Designing a nanobody against a Romboutsia helix-turn-helix protein

The target was a helix-turn-helix protein from Romboutsia, possibly one domain of it: MGLRILKSKRALFGLTQVKVANMMGMNTKTYNLKENGRVDFSLEEVVKISKVLNLNIKEVNEIFLNLDIEN

The starting nanobody, numbered sequentially like the target, was: EVQLVESGGGLVQAGDSLRLSCTASGRTSDIVSTAWFRQAPGKEREFVSVINFEEDYIDYADSVRGRFSISADSAKNTVYLQMNSLKPEDTAVYYCAVALRDFEYVPGDLEGRLHWGQGTQVTVSS

The two are predicted to dock like this:
Amino acid sequence: MGLRILKSKRALFGLTQVKVANMMGMNTKTYNLKENGRVDFSLEEVVKISKVLNLNIKEVNEIFLNLDIEN
Amino acid sequence: EVQLVESGGGLVQAGDSLRLSCTASGRTSDIVSTAWFRQAPGKEREFVSVINFEEDYIDYADSVRGRFSISADSAKNTVYLQMNSLKPEDTAVYYCAVALRDFEYVPGDLEGRLHWGQGTQVTVSS
Repeated sequence: MGLRILKSKRALFGLTQVKVANMMGMNTKTYNLKENGRVDFSLEEVVKISKVLNLNIKEVNEIFLNLDIEN
Repeated sequence: EVQLVESGGGLVQAGDSLRLSCTASGRTSDIVSTAWFRQAPGKEREFVSVINFEEDYIDYADSVRGRFSISADSAKNTVYLQMNSLKPEDTAVYYCAVALRDFEYVPGDLEGRLHWGQGTQVTVSS
């Protein structure tokens, strides 16, 4: 599960879940559940959090998609 | 402002250990997290480890998990990276970076939250 990577990225930049939830337009409880894998991120939410945390396409794949990248 | 000084790098043999230090001065009471990154010649800078003091959270890159550990001595404003079982692949310049508590976050300027040290060289020979 790549959500550990998401949490580490948020923690690295010193952003609280409250702050990220506000930027996502969701309540903090909902964000907490999603970050901990209890509730899935929608595709729209994946796009939005990628902008919030400045995730590149490789990071989006590792966190959310786990698509196989050919050699 | 905050200033960071890395130390503890050097030339070692595969299998050896080193302990890196990152000592902060200035606005140290505002530090929320400290992280280690490394950059090998010709490669992109990569995440190694993070400690977040407000969430009491520690994490590591998969490539170093089980071999490296991060810790802090708040009395000395110093964060350590203990690197055990070193491999030639660990050869890089190691940087520490801190995030300061931000009362006014500007979207799209996330990289501006990190303040970087000058780096310390670690070379692991086989």

None of these binders was made or assayed, so all structures and effects on binding are predictions.

The first mutant gave the binder tryptophan in place of Tyr57, isoleucine in place of Tyr105 and valine in place of Leu114. It was expected to reduce affinity greatly. Tyr57 had lain against the target's Lys7, Ser8 and Ala11, Tyr105 against its Met23, and Leu114 against its Phe13. No reliable binding arrangement emerged, and no single mutation could be blamed.

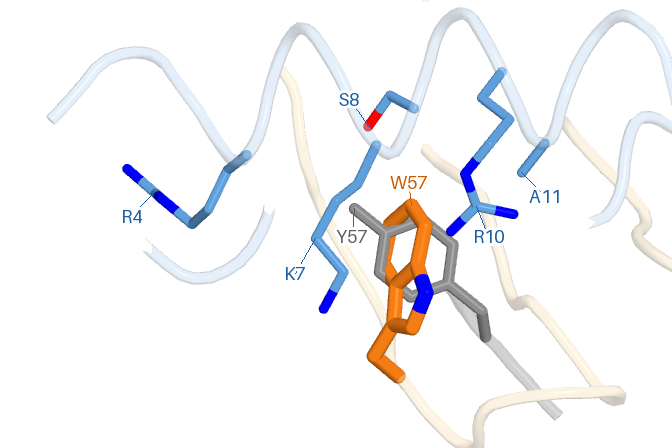
Tryptophan in place of Tyr57 near Lys7, Ser8 and Ala11, with the old side chain gray, the new one orange and target residues blue. Dashes in these pictures mark polar contacts in a single prediction; the discussion ignores those that don't recur across predictions.

Histidine in place of Leu114, alone on the starting design, was expected to reduce affinity sharply. The complex could not be modelled with confidence. A polar ring was probably a poor substitute for leucine against the target's hydrophobic Phe13.

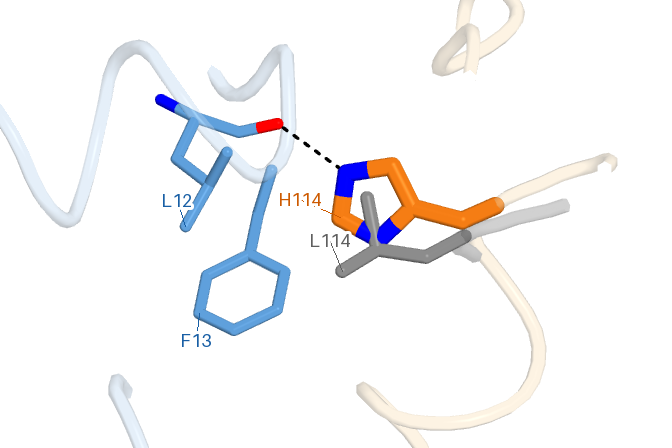
Histidine in place of Leu114, beside the target's Leu12 and Phe13.

Methionine in place of Val50, arginine in place of Asp56 and asparagine in place of Asp109 were together expected to enhance affinity. Valine had touched only the target's Leu12, whereas the longer methionine also reached Ala11. Positions 56 and 109 made no lasting contact before or after. Added nonpolar packing was a plausible cause, though it was not isolated. This mutant became the best design so far.

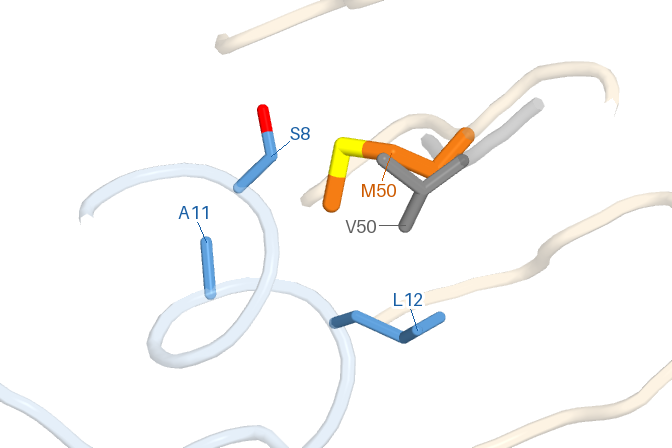
Methionine in place of Val50, near the target's Ser8, Ala11 and Leu12.

The next mutant had valine in place of Met50 and leucine in place of both Asp102 and Arg113, and was expected to reduce affinity. Position 50 lost the target's Ala11, while the leucines gave up faint contacts with its Lys19 and Phe13, respectively. This was consistent with a role for methionine, and the mutant was dropped.

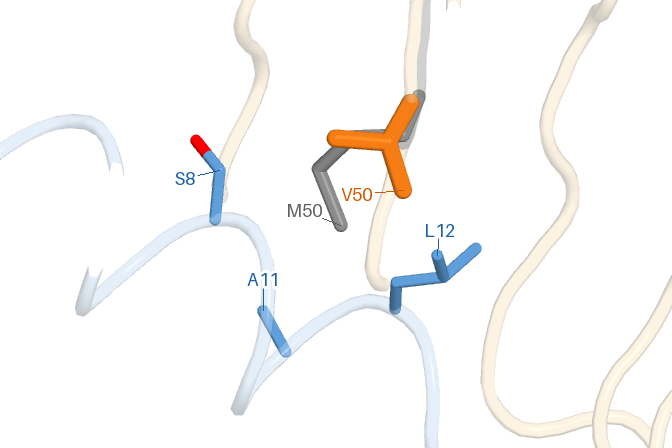
Valine in place of Met50, near the target's Ser8, Ala11 and Leu12.

On its own, tryptophan in place of Tyr57 was expected to enhance affinity. Like tyrosine, this CDR2 residue lay against the target's Lys7 and hydrogen-bonded to Ser8, but its packing shifted from Ser8 to Arg4. The broader ring probably suited the long arginine and lysine side chains on that helix. The mutation was kept, which also suggested that the first mutant's trouble lay at 105 or 114.

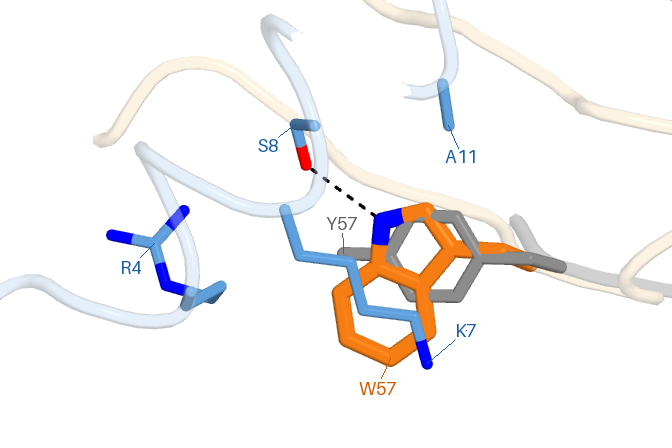
Tryptophan in place of Tyr57, with the target's Arg4, Lys7, Ser8 and Ala11.

With leucine in place of Arg113, affinity was expected to stay about the same. Arginine had touched the target's Phe13 and hydrogen-bonded to its backbone. Leucine lost that bond but rested on both Phe13 and Leu15, apparently an even trade. Arginine stayed for now.

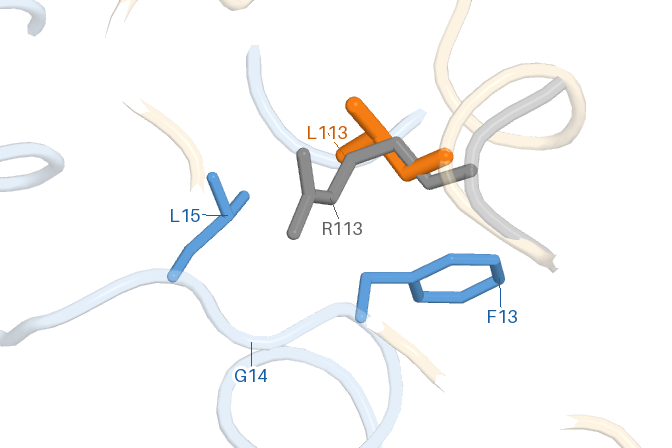
Leucine in place of Arg113, beside the target's Phe13, Gly14 and Leu15.

A large reduction in affinity was expected from tryptophan in place of Leu114. Leucine had fitted against the target's Phe13, but the mutant had no dependable placement. Since histidine had also fared badly, the site seemed to need leucine's size and shape as well as its hydrophobicity. Leucine remained.

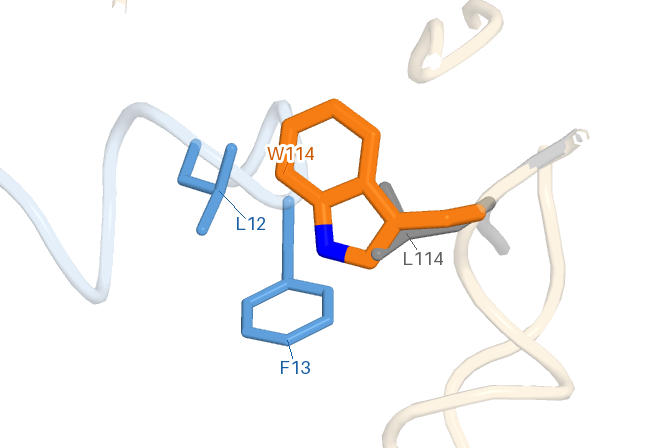
Tryptophan in place of Leu114, laid onto the earlier design's pose near the target's Leu12 and Phe13.

Arginine in place of Asp102 was expected to leave affinity essentially unchanged. Neither side chain held a contact with the target, which may explain why reversing the charge mattered little. The binder's Ala35, Phe47 and Leu114 gained contact with the target's Leu12 without evident benefit, and the mutation was not kept.

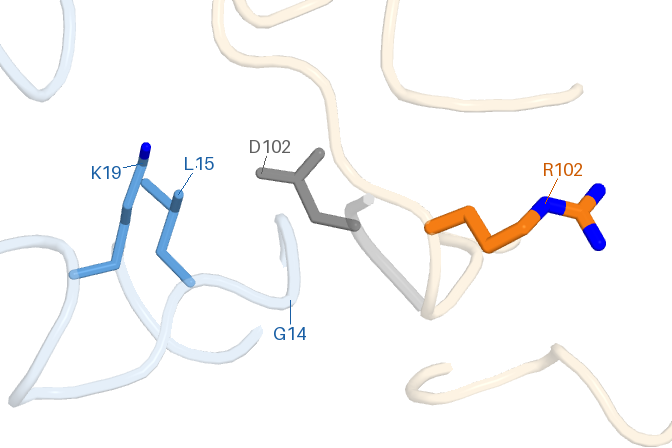
Arginine in place of Asp102, with the target's Gly14, Leu15 and Lys19.

Little change in affinity was expected with threonine in place of Asp102. It too stayed clear of the target, so this CDR3 position appeared indifferent to charge. The best design so far kept aspartate.

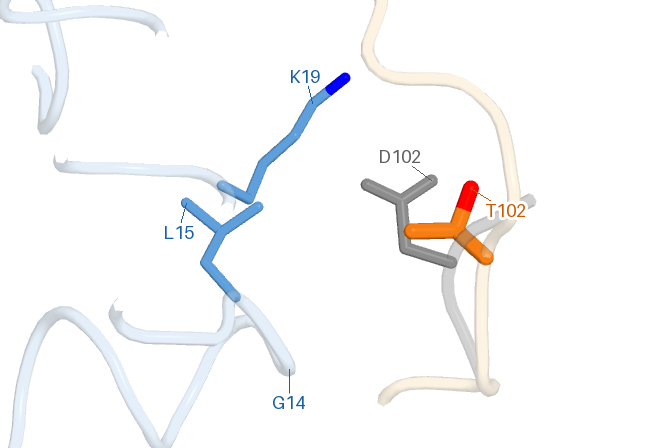
Threonine in place of Asp102, with the target's Gly14, Leu15 and Lys19.

Another mutant combined glutamine in place of Glu54 with leucine in place of both Pro107 and Arg113, and was expected to enhance affinity. Position 54 remained out of contact. Leu107 reached the target's Val52, which proline had not, and Leu113 again exchanged a backbone hydrogen bond for packing on Leu15. Since Leu113 alone had been neutral, the new hydrophobic contact at 107 was a likely but unproven contributor. All three mutations were carried forward.

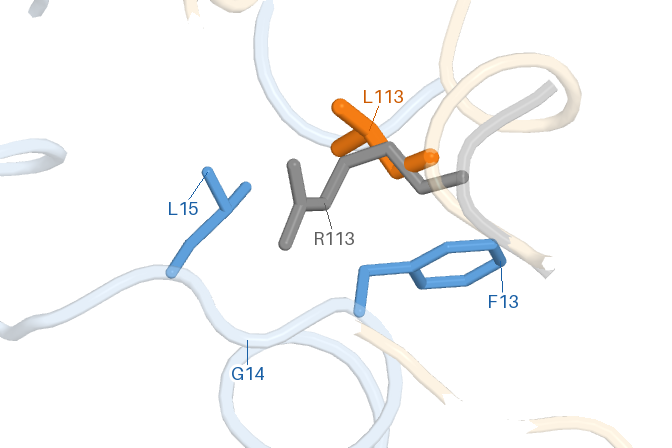
Leucine in place of Arg113, near the target's Phe13, Gly14 and Leu15.

Affinity was expected to fall steeply with leucine in place of Tyr105 and phenylalanine in place of both Leu110 and Leu114. Leu105 still touched the target's Leu15 and Met23 but lost tyrosine's packing on Val52 and hydrogen bond to its backbone. Both phenylalanines kept the earlier contacts, and Phe110 added Val52, yet the binder's Ser33 and Ala35 no longer packed against the target's Leu12. The lost bond or crowding by the rings may have been responsible. The mutant was discarded.

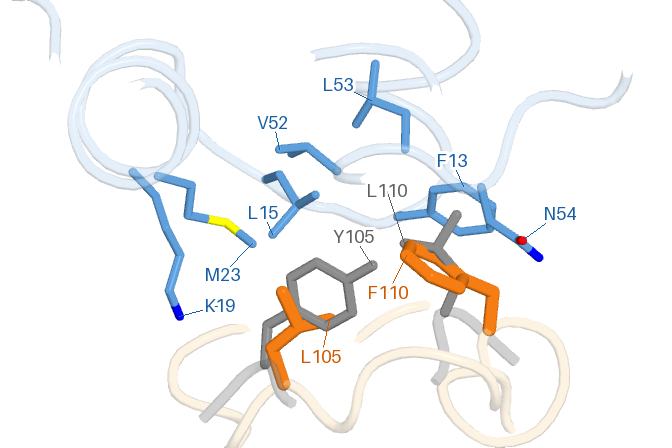
Phenylalanine in place of Leu110 and leucine in place of Tyr105, with target residues including Phe13, Met23 and Val52.

Leucine in place of Asn52 was expected to reduce affinity greatly. Both residues touched the target's Ala11, but only asparagine could hydrogen-bond to its backbone. The salt bridge from the binder's Glu55 to the target's Arg10 also vanished, as did some packing on Leu12. Asparagine probably held CDR2 in position, and it was retained.

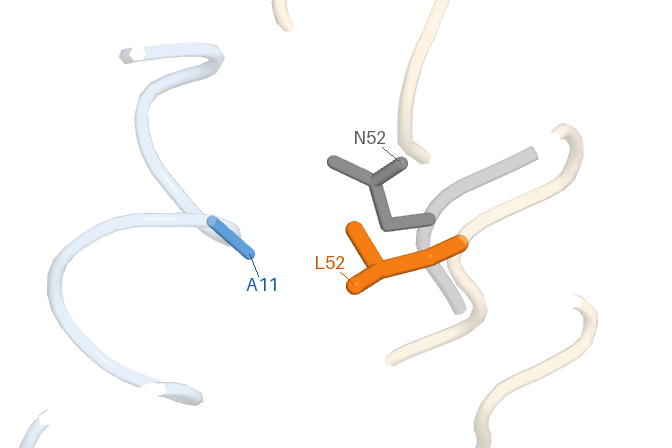
Leucine in place of Asn52, beside the target's Ala11.

Serine in place of Asp59, leucine in place of Ala99 and serine in place of Leu110 were expected to reduce affinity severely. Asp59 had formed a salt bridge with the target's Arg4 and a hydrogen bond with Ser8, while Ala99 and Leu110 had both met its Phe13. No trustworthy complex was obtained, so lost charge, added bulk and lost packing all remained possible causes. None of the mutations was kept.

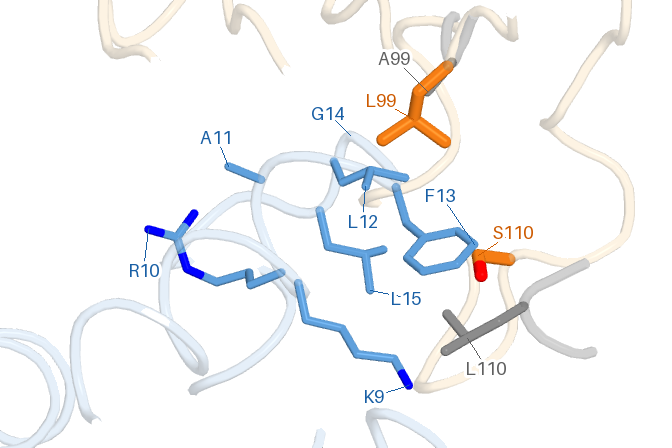
Serine in place of Leu110 and leucine in place of Ala99, laid onto the earlier design's pose near the target's Leu12 and Phe13.

A mutant with tyrosine in place of Asp59, leucine in place of Tyr105 and glutamine in place of Leu110 was expected to have much lower affinity. Tyr59 merely touched the target's Ser8, without aspartate's hydrogen bond or salt bridge. Leu105 again lost the target's Val52, and the polar Gln110 lost its Leu53. These losses could not be weighed separately, and the mutant was set aside.

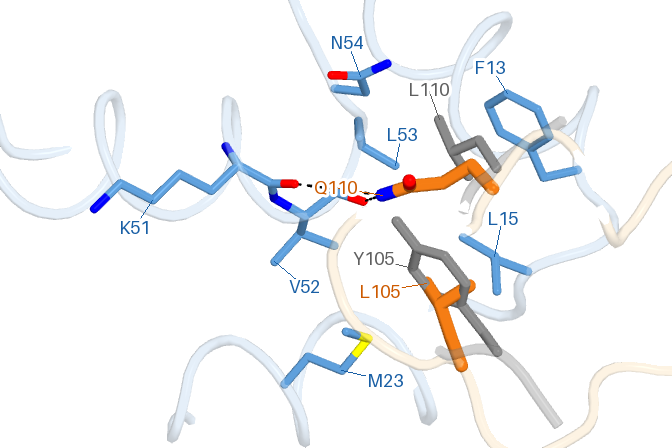
Glutamine in place of Leu110 and leucine in place of Tyr105, with target residues including Phe13, Val52 and Leu53.

Reduced affinity was expected from leucine in place of Phe103, threonine in place of Leu107 and tyrosine in place of Leu110. Leu103, at a previously noncontacting position, only grazed the target's Phe13, and Thr107 barely reached its Val52. Tyr110 gained a hydrogen bond to the Val52 backbone but lost the target's Asn54, while the binder's Ala35, Phe37 and Phe47 came off Leu12. Weaker hydrophobic packing may have outweighed the new bond, and the best design so far stood.

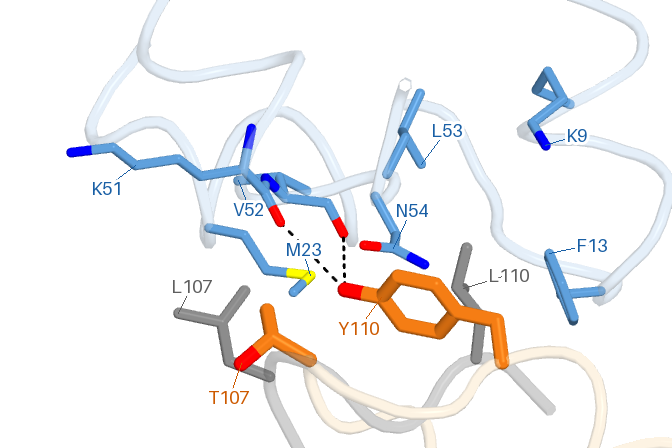
Tyrosine in place of Leu110 and threonine in place of Leu107, with target residues including Phe13, Val52 and Asn54.

Glutamine in place of Val32, aspartate in place of Ala35 and methionine in place of Ala99 were expected to reduce affinity drastically. Val32 had brushed the target's Gly14, and the alanines had sat against its Leu12 and Phe13, respectively. The mutant could not be placed reliably. A buried charge or excess bulk could each have contributed, and it was not adopted.

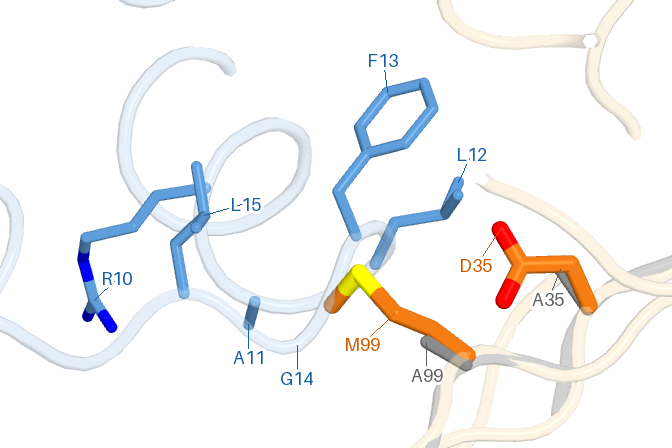
Methionine in place of Ala99 and aspartate in place of Ala35, laid onto the earlier design's pose near the target's Leu12 and Phe13.

The best design overall carried Met50, Gln54, Arg56, Trp57, Leu107, Asn109 and Leu113. It had a confidently modelled interface and was expected to bind far more tightly than the starting nanobody.

Its sequence was: EVQLVESGGGLVQAGDSLRLSCTASGRTSDIVSTAWFRQAPGKEREFVSMINFQERWIDYADSVRGRFSISADSAKNTVYLQMNSLKPEDTAVYYCAVALRDFEYVLGNLEGLLHWGQGTQVTVSS

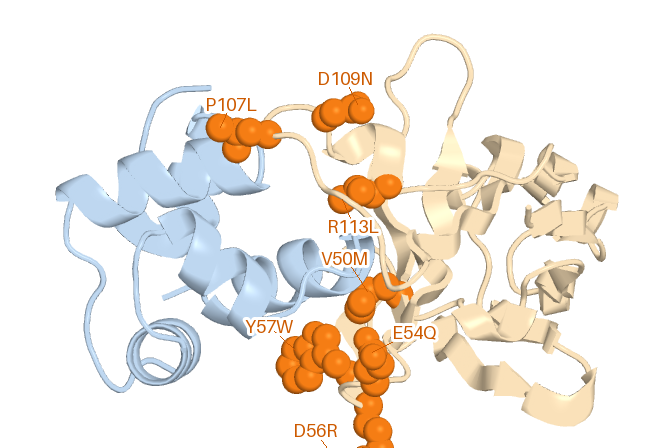
The final complex, with the target pale blue, the binder pale orange and side chains differing from the start shown as orange spheres.

The predictions favored a close nonpolar fit around the target's Leu12 and Phe13, supplied by the binder's Met50, Phe37, Phe47, leucines at 110 and 114, and alanines at 35 and 99. Against the target's Arg4, Lys7 and Ser8, they favored a broad aromatic ring at binder position 57 and retaining the acidic Asp59. Asn52 supplied a hydrogen bond to the target's Ala11 backbone, while Tyr105 supplied one to its Val52 backbone, with Leu107 packing alongside.

Binder positions 102 and 113 tolerated change. The predictions argued most clearly against a ring at 114 or the loss of the hydrogen bond at 52. Less directly, since these mutations came in combinations, they argued against replacing Asp59, Tyr105 or Leu110, or putting charge or bulk where the alanines met the target.